The starting design is a 118-residue nanobody modelled against an Rrf2 family transcriptional regulator from Bacillales. All three of its CDR loops rest on a patch formed by helices and a connecting loop near the target's N-terminus, together with part of a C-terminal helix. Every structure here, and every verdict on whether binding rises, falls or holds, is computed rather than measured.

Target sequence: MINTRLAIGIHILAFVECVPEKDSINSEIVSESIGTNAVVVRRMSSALKKAGLLKSVSIKKGLMLAKKPENITLYEILKAVDPSNELFIAHQKVNPQCTYGQSIVKVIENEFRLLQFELEENLKKKTLHDIMKKVVNN

Starting design: EVQLVESGGGLVQPGGSLRLSCAASGFHFIFNFMSWVRQAPGKGLEWIGRIDLFGKTKYNPSLQSLVTISRDNSKNTLYLQMNSLRAEDTATYYCARFRLGNGTMDYWGQGTTVTVSS

Modelled complex:
């Protein structure tokens, strides 16, 4: 489904890496930068920590990257913040008595799975570092 | 050493517009939040707003419709666009580096004076 979770995940990590005052970063200040609410940022940050991409500076205080930006792929960020991501979902309720309808859905599902695979392989080739270079150069 | 130098102030007619600039040096401008603050004659400091490293702004609600803060990281320059100026906007305008830890400003420019008068 189309959503903003990957973009929010990238923004959190880029913000955390760029801001020098790591021990002062909290969900409120990050949410202001993104334009979303702090609850969303806390949830995404927790997911990024569980995935080993983000960590606290000290107990419940501050944020920093857990890995170098050149070692964080966009795919890792996607799987952390949107692990069930599927851009295209086939219709699920086809008349069980229609052989052609069932066959068409299976073909569509397979084509969508192949497109999802290609998207994910492309995301594995892109890093947080690549994004951050483009931000600096603009 | 950290330096912030404001410019672009002067005399402007009521209803006019003005863009102030702040040239920054001595620190990594692109990684820092920046703020504008003003002080009318005989009054206290009034926070105008701040801008984060990605260009996202937060404004004093009372000024939000009248001002726009922007930055040009390639020139290490902070901007304040002011529109529909009134006599009450007469003030010295300061840029400052904003600190996340305590929500205050640690380095300030010397200010540029804007006078709104007929």
């Amino acid at each position: 489904m189309i959503n903003t979770r990957l973009a929010i995940g990238i923004h959190i990590l880029a913000f955390v890496e760029c801001v020098p005052e790591k021990d002062s970063i909290n969900s409120e200040i990050v949410s202001e930068s993104i334009g979303t609410n702090a609850v969303v940022v806390r949830r995404m940050s927790s997911a990024l920590k569980k995935a080993g991409l983000l960590k606290s500076v000290s107990i419940k205080k501050g944020l920093m990257l857990a890995k170098k930006p050149e070692n964080i792929t966009l795919y890792e960020i996607l799987k952390a913040v949107d692990p069930s991501n599927e851009l295209f979902i086939a219709h699920q309720k086809v008349n069980p008595q229609c052989t052609y309808g069932q066959s068409i859905v299976k073909v569509i599902e397979n084509e969508f799975r192949l497109l999802q695979f290609e998207l994910e392989e492309n995301l594995k080739k892109k890093t947080l570092h690549d994004i951050m270079k483009k931000v600096v150069n603009n | 050493e950290v330096q912030l130098v404001e410019s672009g102030g002067g005399l402007v007619q009521p209803g006019g517009s003005l863009r102030l600039s702040c040239a920054a040096s001595g620190f990594h401008f692109i990684f820092n939040f920046m703020s504008w603050v003003r002080q009318a004659p005989g009054k206290g400091l009034e926070w105008i707003g701040r801008i984060d490293l990605f260009g996202k702004t937060k404004y004093n609600p009372s000024l939000q419709s009248l001002v726009t803060i922007s930055r040009d990281n390639s020139k290490n320059t902070l901007y304040l666009q002011m529109n529909s100026l009134r006599a009450e906007d007469t003030a010295t305008y300061y840029c400052a580096r904003f600190r996340l830890g305590n929500g205050t400003m640690d380095y300030w420019g010397q200010g540029t004076t804007v006078t709104v008068s007929s």

Numbering is sequential along each chain rather than by an antibody scheme. In CDR1, binder I30 lies against target V136, F31 against C18 and P20, and F33 against F15 and I29. In CDR2, L53 and F54 cover the nonpolar surface around target F15, while R50, D52, K56 and K58 face target E32 and S33. In CDR3, R99 forms a salt bridge with target E21, and L100 reaches target E21 and I29.

Each design makes one or more swaps in the template, meaning the best binder so far, and is compared with it.

Q: Binder L100 touches target E21 and I29, and its backbone hydrogen-bonds to E21. How would you characterise the binding outcome of L100→N?

A: Impaired binding is predicted. The design has no reliable pose, so its contacts are unknown. A polar amide is probably a poor partner for the hydrocarbon side chain of target I29.

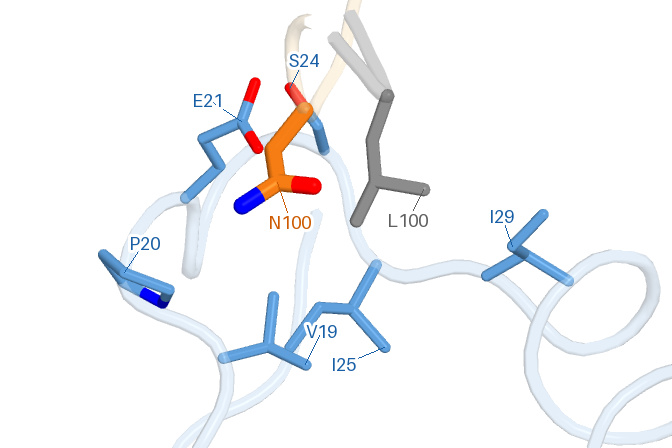
L100→N on the template's pose near target E21 and I29, with the old side chain gray, the new one orange and target residues blue. Here and below, any dashes link polar atoms that lie close in one sampled model; the text goes by what most predictions agree on, which may be fewer bonds.

Q: Binder D52 hydrogen-bonds to target S33, and L53 sits against target F15, C18 and V19. Does D52→S + L53→F bind less or more avidly than the template?

A: Less avidly, by prediction, and its placement is uncertain. Serine may be too short for the hydrogen bond, or phenylalanine too bulky for leucine's place. The two effects cannot be separated.

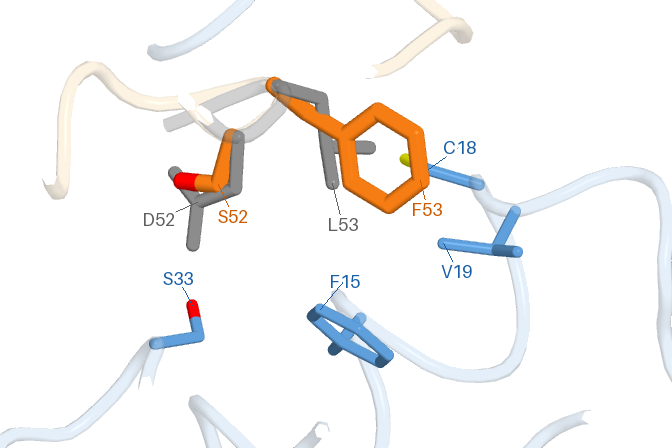
D52→S + L53→F on the template's pose, with target F15, C18, V19 and S33.

Q: Binder R50 forms a salt bridge with target E32, while L100 meets target E21 and I29. Does R50→K + L100→N weaken or strengthen the association?

A: It weakens the computed association, leaving no dependable pose. L100→N is unfavorable alone, so this says little about whether lysine can replace arginine.

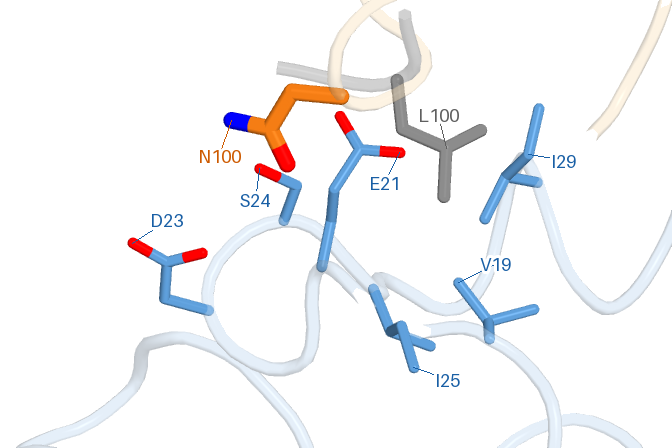
L100→N from this pair on the template's pose, near target E21, I25 and I29.

Q: Binder G101 only grazes target E21 and S24. Does G101→Y damage binding?

A: It does; predicted binding suffers, and no clear pose emerges. A large ring may not fit so near the target, or the loop may need glycine's backbone freedom.

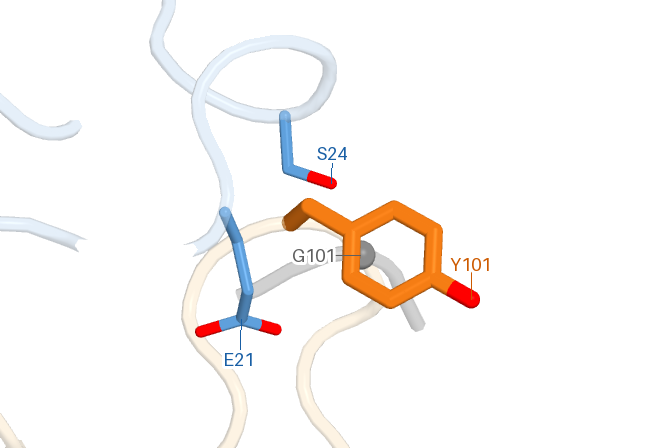
G101→Y on the template's pose, beside target E21 and S24.

Q: Binder K58 also forms a salt bridge with target E32. Is K58→Y something I'd regret ordering?

A: Probably; binding is expected to get worse. The new contacts are unresolved, but neutral tyrosine cannot supply the charge pairing, which likely explains the loss.

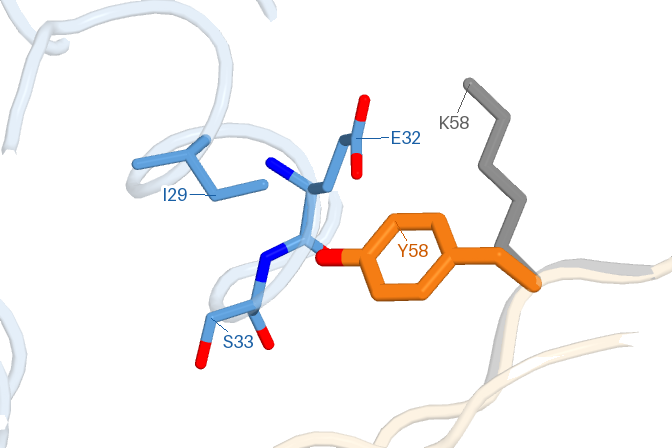
K58→Y on the template's pose, with target I29, E32 and S33.

Q: Binder F54 nestles among target H11, A14, F15 and V135. Would a design with F54→I lose grip?

A: Yes, its modelled grip loosens, and it cannot be placed with confidence. Isoleucine is still hydrophobic, so this site seems to need the reach or flat face of the ring.

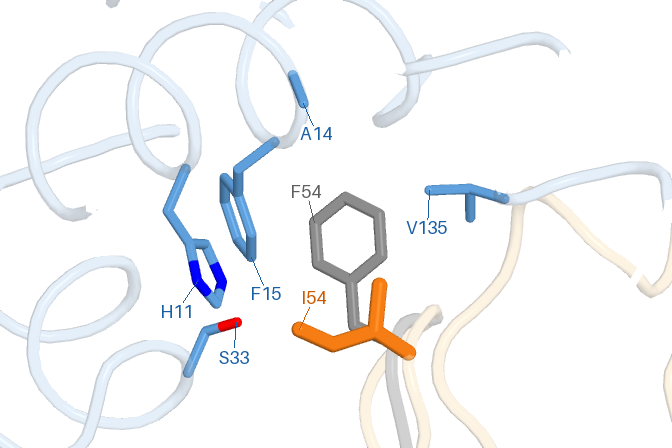
F54→I on the template's pose, among target H11, A14, F15 and V135.

Q: Binder N32, in CDR1, makes no consistent contact with the target. What is the binding outcome of N32→W?

A: Greatly improved binding is predicted. W32 lies against target P20 and E21, while binder L100 stops packing against E21 but keeps its backbone hydrogen bond. The broad indole probably buries the proline ring and the nonpolar stem of the glutamate, putting an idle position to work. This design becomes the template.

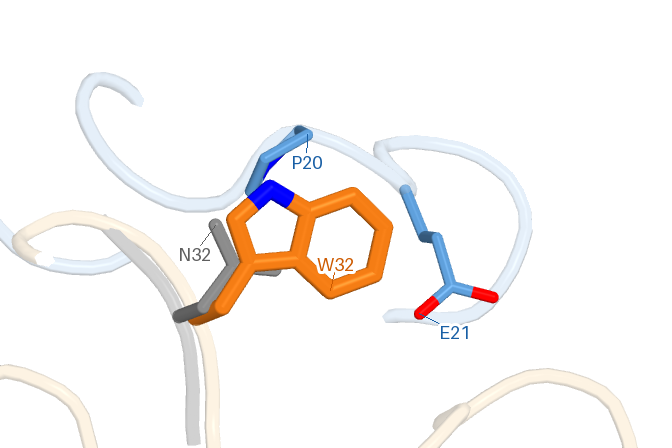
N32→W beside target P20 and E21.

Q: Binder R50 pairs with target E32. Does R50→E bind less or more avidly than the new template?

A: Far less avidly, according to the prediction, and without a trustworthy pose. Reversing the charge removes a salt bridge and probably sets two carboxylates repelling each other.

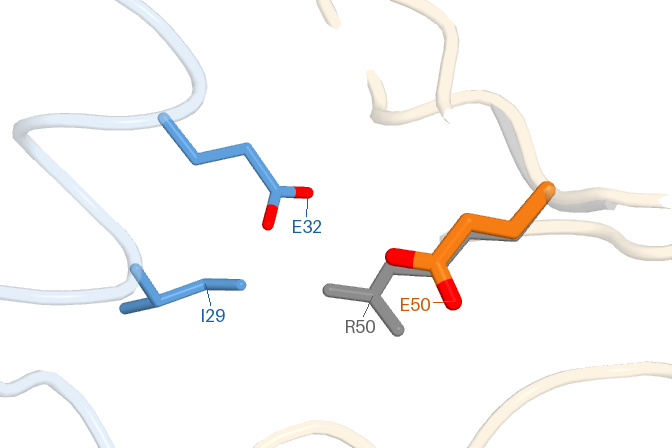
R50→E on the template's pose, near target I29 and E32.

Q: In this template, binder K56 rests against target S33. Does K56→Q weaken or strengthen the association?

A: It weakens the predicted association. Q56 still touches S33, so the contacts do not explain the drop. Losing a positive charge near target E32 is one possibility.

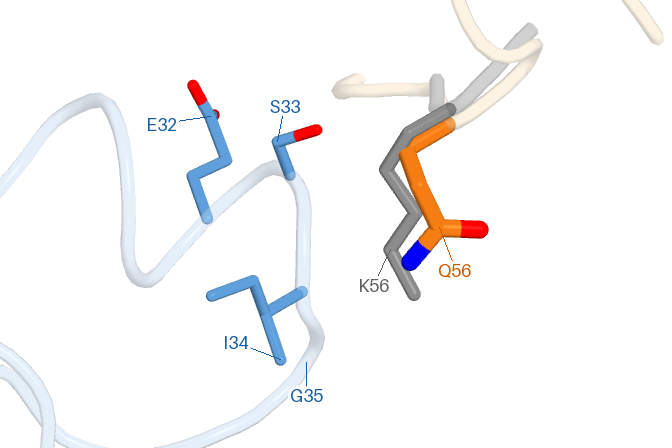
K56→Q with target E32, S33, I34 and G35.

Q: Binder F31 covers target C18 and P20, and the G101 backbone now hydrogen-bonds to target E21. Does F31→V + G101→Y damage binding?

A: It does; computed binding suffers badly, and the pose is unsettled. Valine may cover too little of C18 and P20, but G101→Y is already unfavorable in the starting design, so the blame cannot be apportioned.

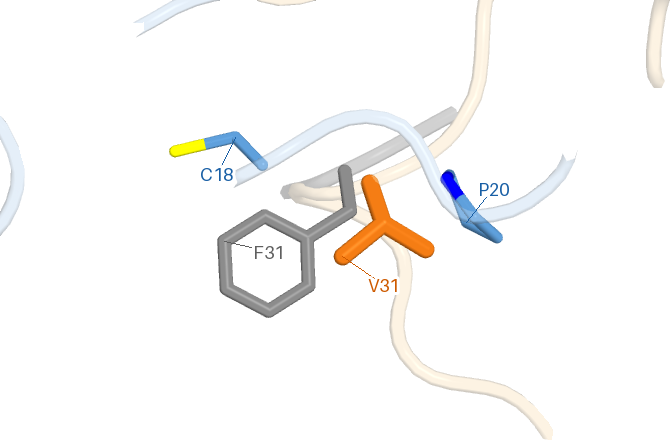
F31→V from this pair on the template's pose, beside target C18 and P20.

Q: With W32 in place, binder L100 touches target I29 and hydrogen-bonds through its backbone to E21. Would I regret ordering L100→N in this setting?

A: Probably; predicted binding gets much worse, with no reliable contacts to inspect. W32 does not rescue the swap, which again suggests that position 100 needs a nonpolar side chain.

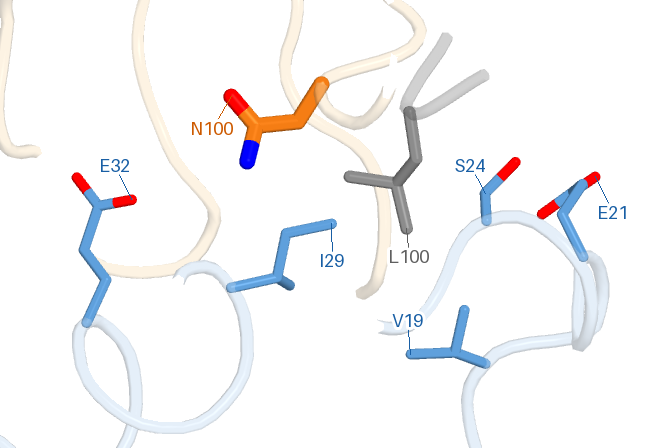
L100→N near target V19, E21, S24 and I29.

Q: Binder N102 has no lasting contact with the target. If N102→D were made, would it lose grip?

A: Yes, its predicted grip loosens sharply. D102 makes no steady contact either, yet binder K58 loses its salt bridge to target E32, and R99 no longer packs against target E21. The added negative charge may be unwelcome near this acidic surface, or may reshape CDR3. A residue can matter without touching the target.

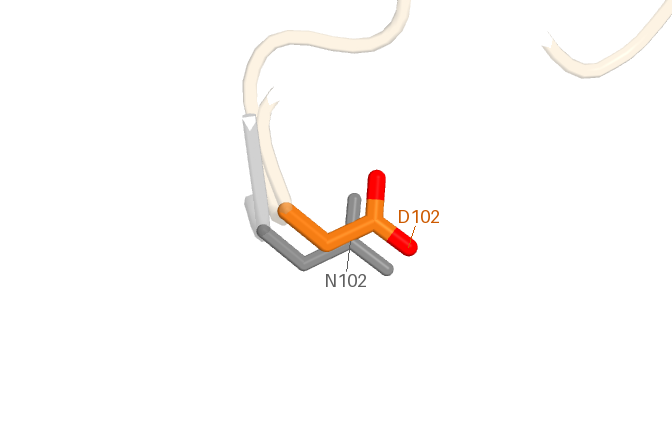
N102→D, with no target residue close enough to be drawn.

Q: Binder L100 has its side chain on target I29 and its backbone bonded to E21. How would you characterise the outcome of L100→I?

A: Improved binding is predicted. I100 keeps the hydrogen bond and fits against target E21, S24, I25 and I29. The two side chains are equal in size and both nonpolar, so branching nearer the backbone probably matches this surface better. I100 joins W32 in the template.

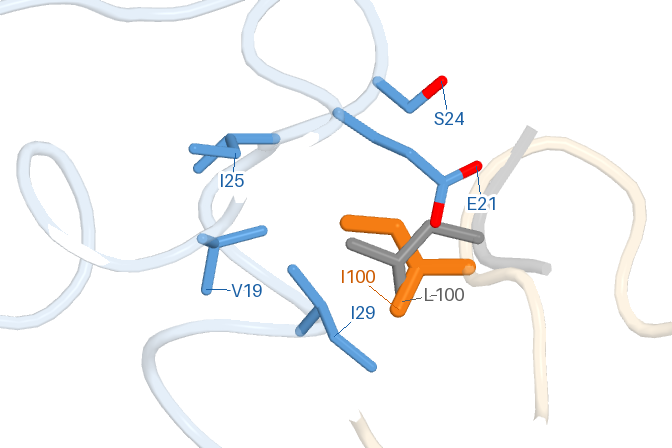
L100→I among target E21, S24, I25 and I29.

Q: Binder F98 just brushes target E21, while I100 contacts target E21, S24, I25 and I29. Does F98→L + I100→L bind less or more avidly?

A: Far less avidly in the computation, which yields no convincing pose. Returning to leucine presumably gives back the previous gain. F98 may also brace CDR3, though its swap is not tested alone.

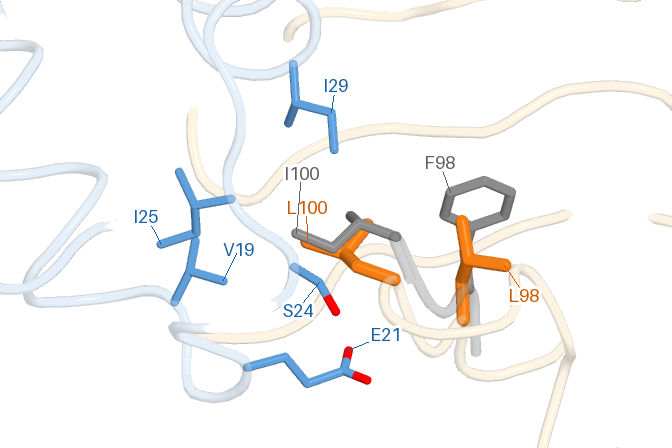
F98→L + I100→L with target E21, S24, I25 and I29.

Q: Neither binder H28 nor G103 touches the target consistently. Does H28→Q + G103→Y weaken or strengthen the association?

A: It strengthens the modelled association. Q28 makes no steady contact, and Y103 only skims target I29, so the contacts explain little. An effect on loop shape is possible, but neither swap can take the credit alone. Both are carried into the template.

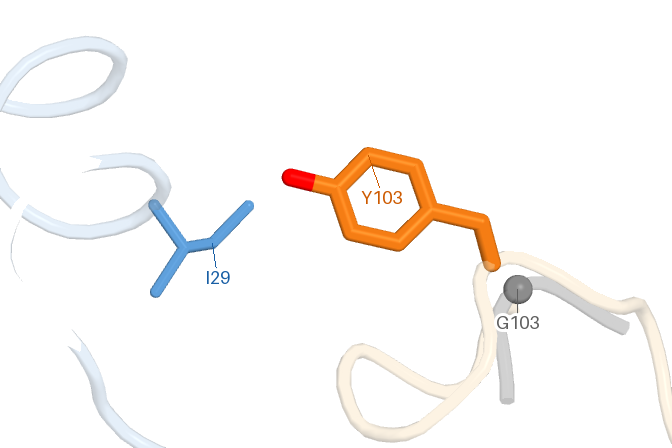
G103→Y from this pair, near target I29.

Q: Binder F31 lies over target C18 and P20. Does F31→Y damage binding?

A: It doesn't; predicted binding is about the same. Y31 meets the same residues, suggesting that the ring does the work and the hydroxyl adds little. The template keeps F31.

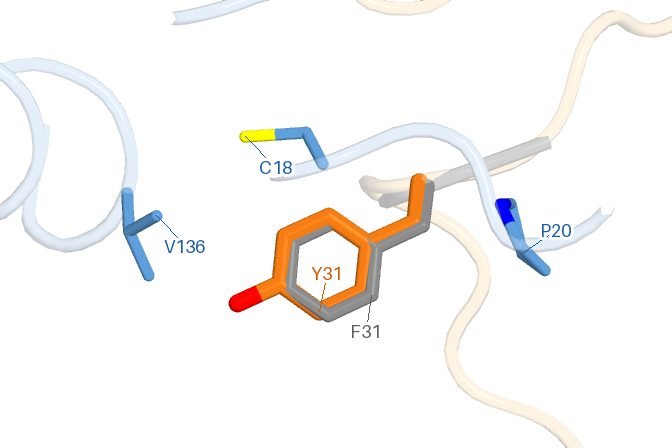
F31→Y with target C18, P20 and V136.

Q: Binder L53 contacts target F15, C18 and V19. Is L53→I a swap I'd regret ordering?

A: Probably; computed binding gets worse. I53 keeps F15 and V19 but loses C18, likely because its branching puts the bulk in a different place. The exchange favored at position 100 is unfavorable here, and L53 stays.

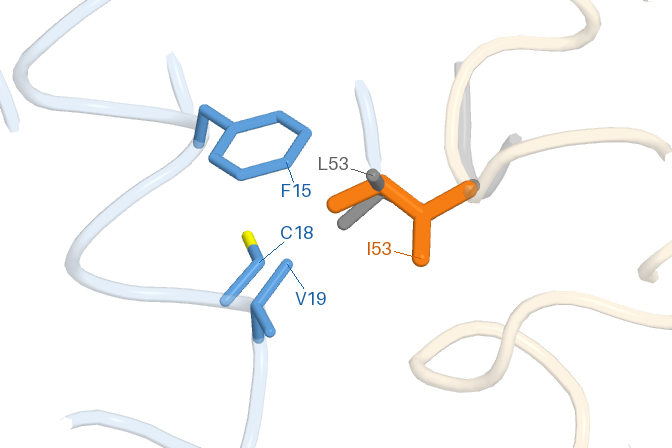
L53→I beside target F15, C18 and V19.

The best design overall carries H28→Q + N32→W + L100→I + G103→Y. It is predicted to bind far better than the starting design, and its interface is modelled with confidence.

Final design: EVQLVESGGGLVQPGGSLRLSCAASGFQFIFWFMSWVRQAPGKGLEWIGRIDLFGKTKYNPSLQSLVTISRDNSKNTLYLQMNSLRAEDTATYYCARFRIGNYTMDYWGQGTTVTVSS

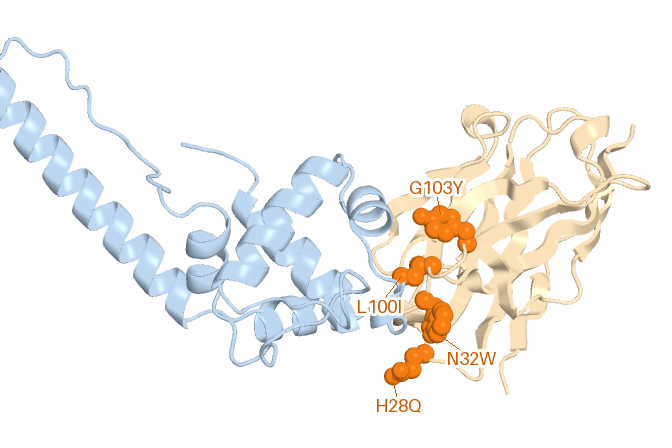
The whole final complex, with the target pale blue, the binder pale orange and the side chains that differ from the start as orange spheres.

Against this target, the predictions favor closely fitted nonpolar side chains in all three binder loops. In CDR1, that means tryptophan at 32 over target P20 and E21, with phenylalanine or tyrosine at 31 over C18 and P20. Binder F33 also sits in the interface, though it is never varied. In CDR2, leucine at 53 and phenylalanine at 54 suit the surface around target F15. In CDR3, isoleucine at 100 suits the surface formed by target E21, S24, I25 and I29. Q28 and Y103 are favored as a pair.

The predictions also favor positive charge facing the target's glutamates, with binder R50 and K58 paired to E32 and K56 nearby. The best design retains D52 on target S33, while R99 and the backbone at 100 and 101 hold target E21. The swaps to avoid are those that put an acid at 50 or 102, remove the charge at 56 or 58, make 100 polar or put a bulky ring at 101. Isoleucine at 53 or 54 is disfavored too, so the shape of a side chain appears to matter as well as its hydrophobicity.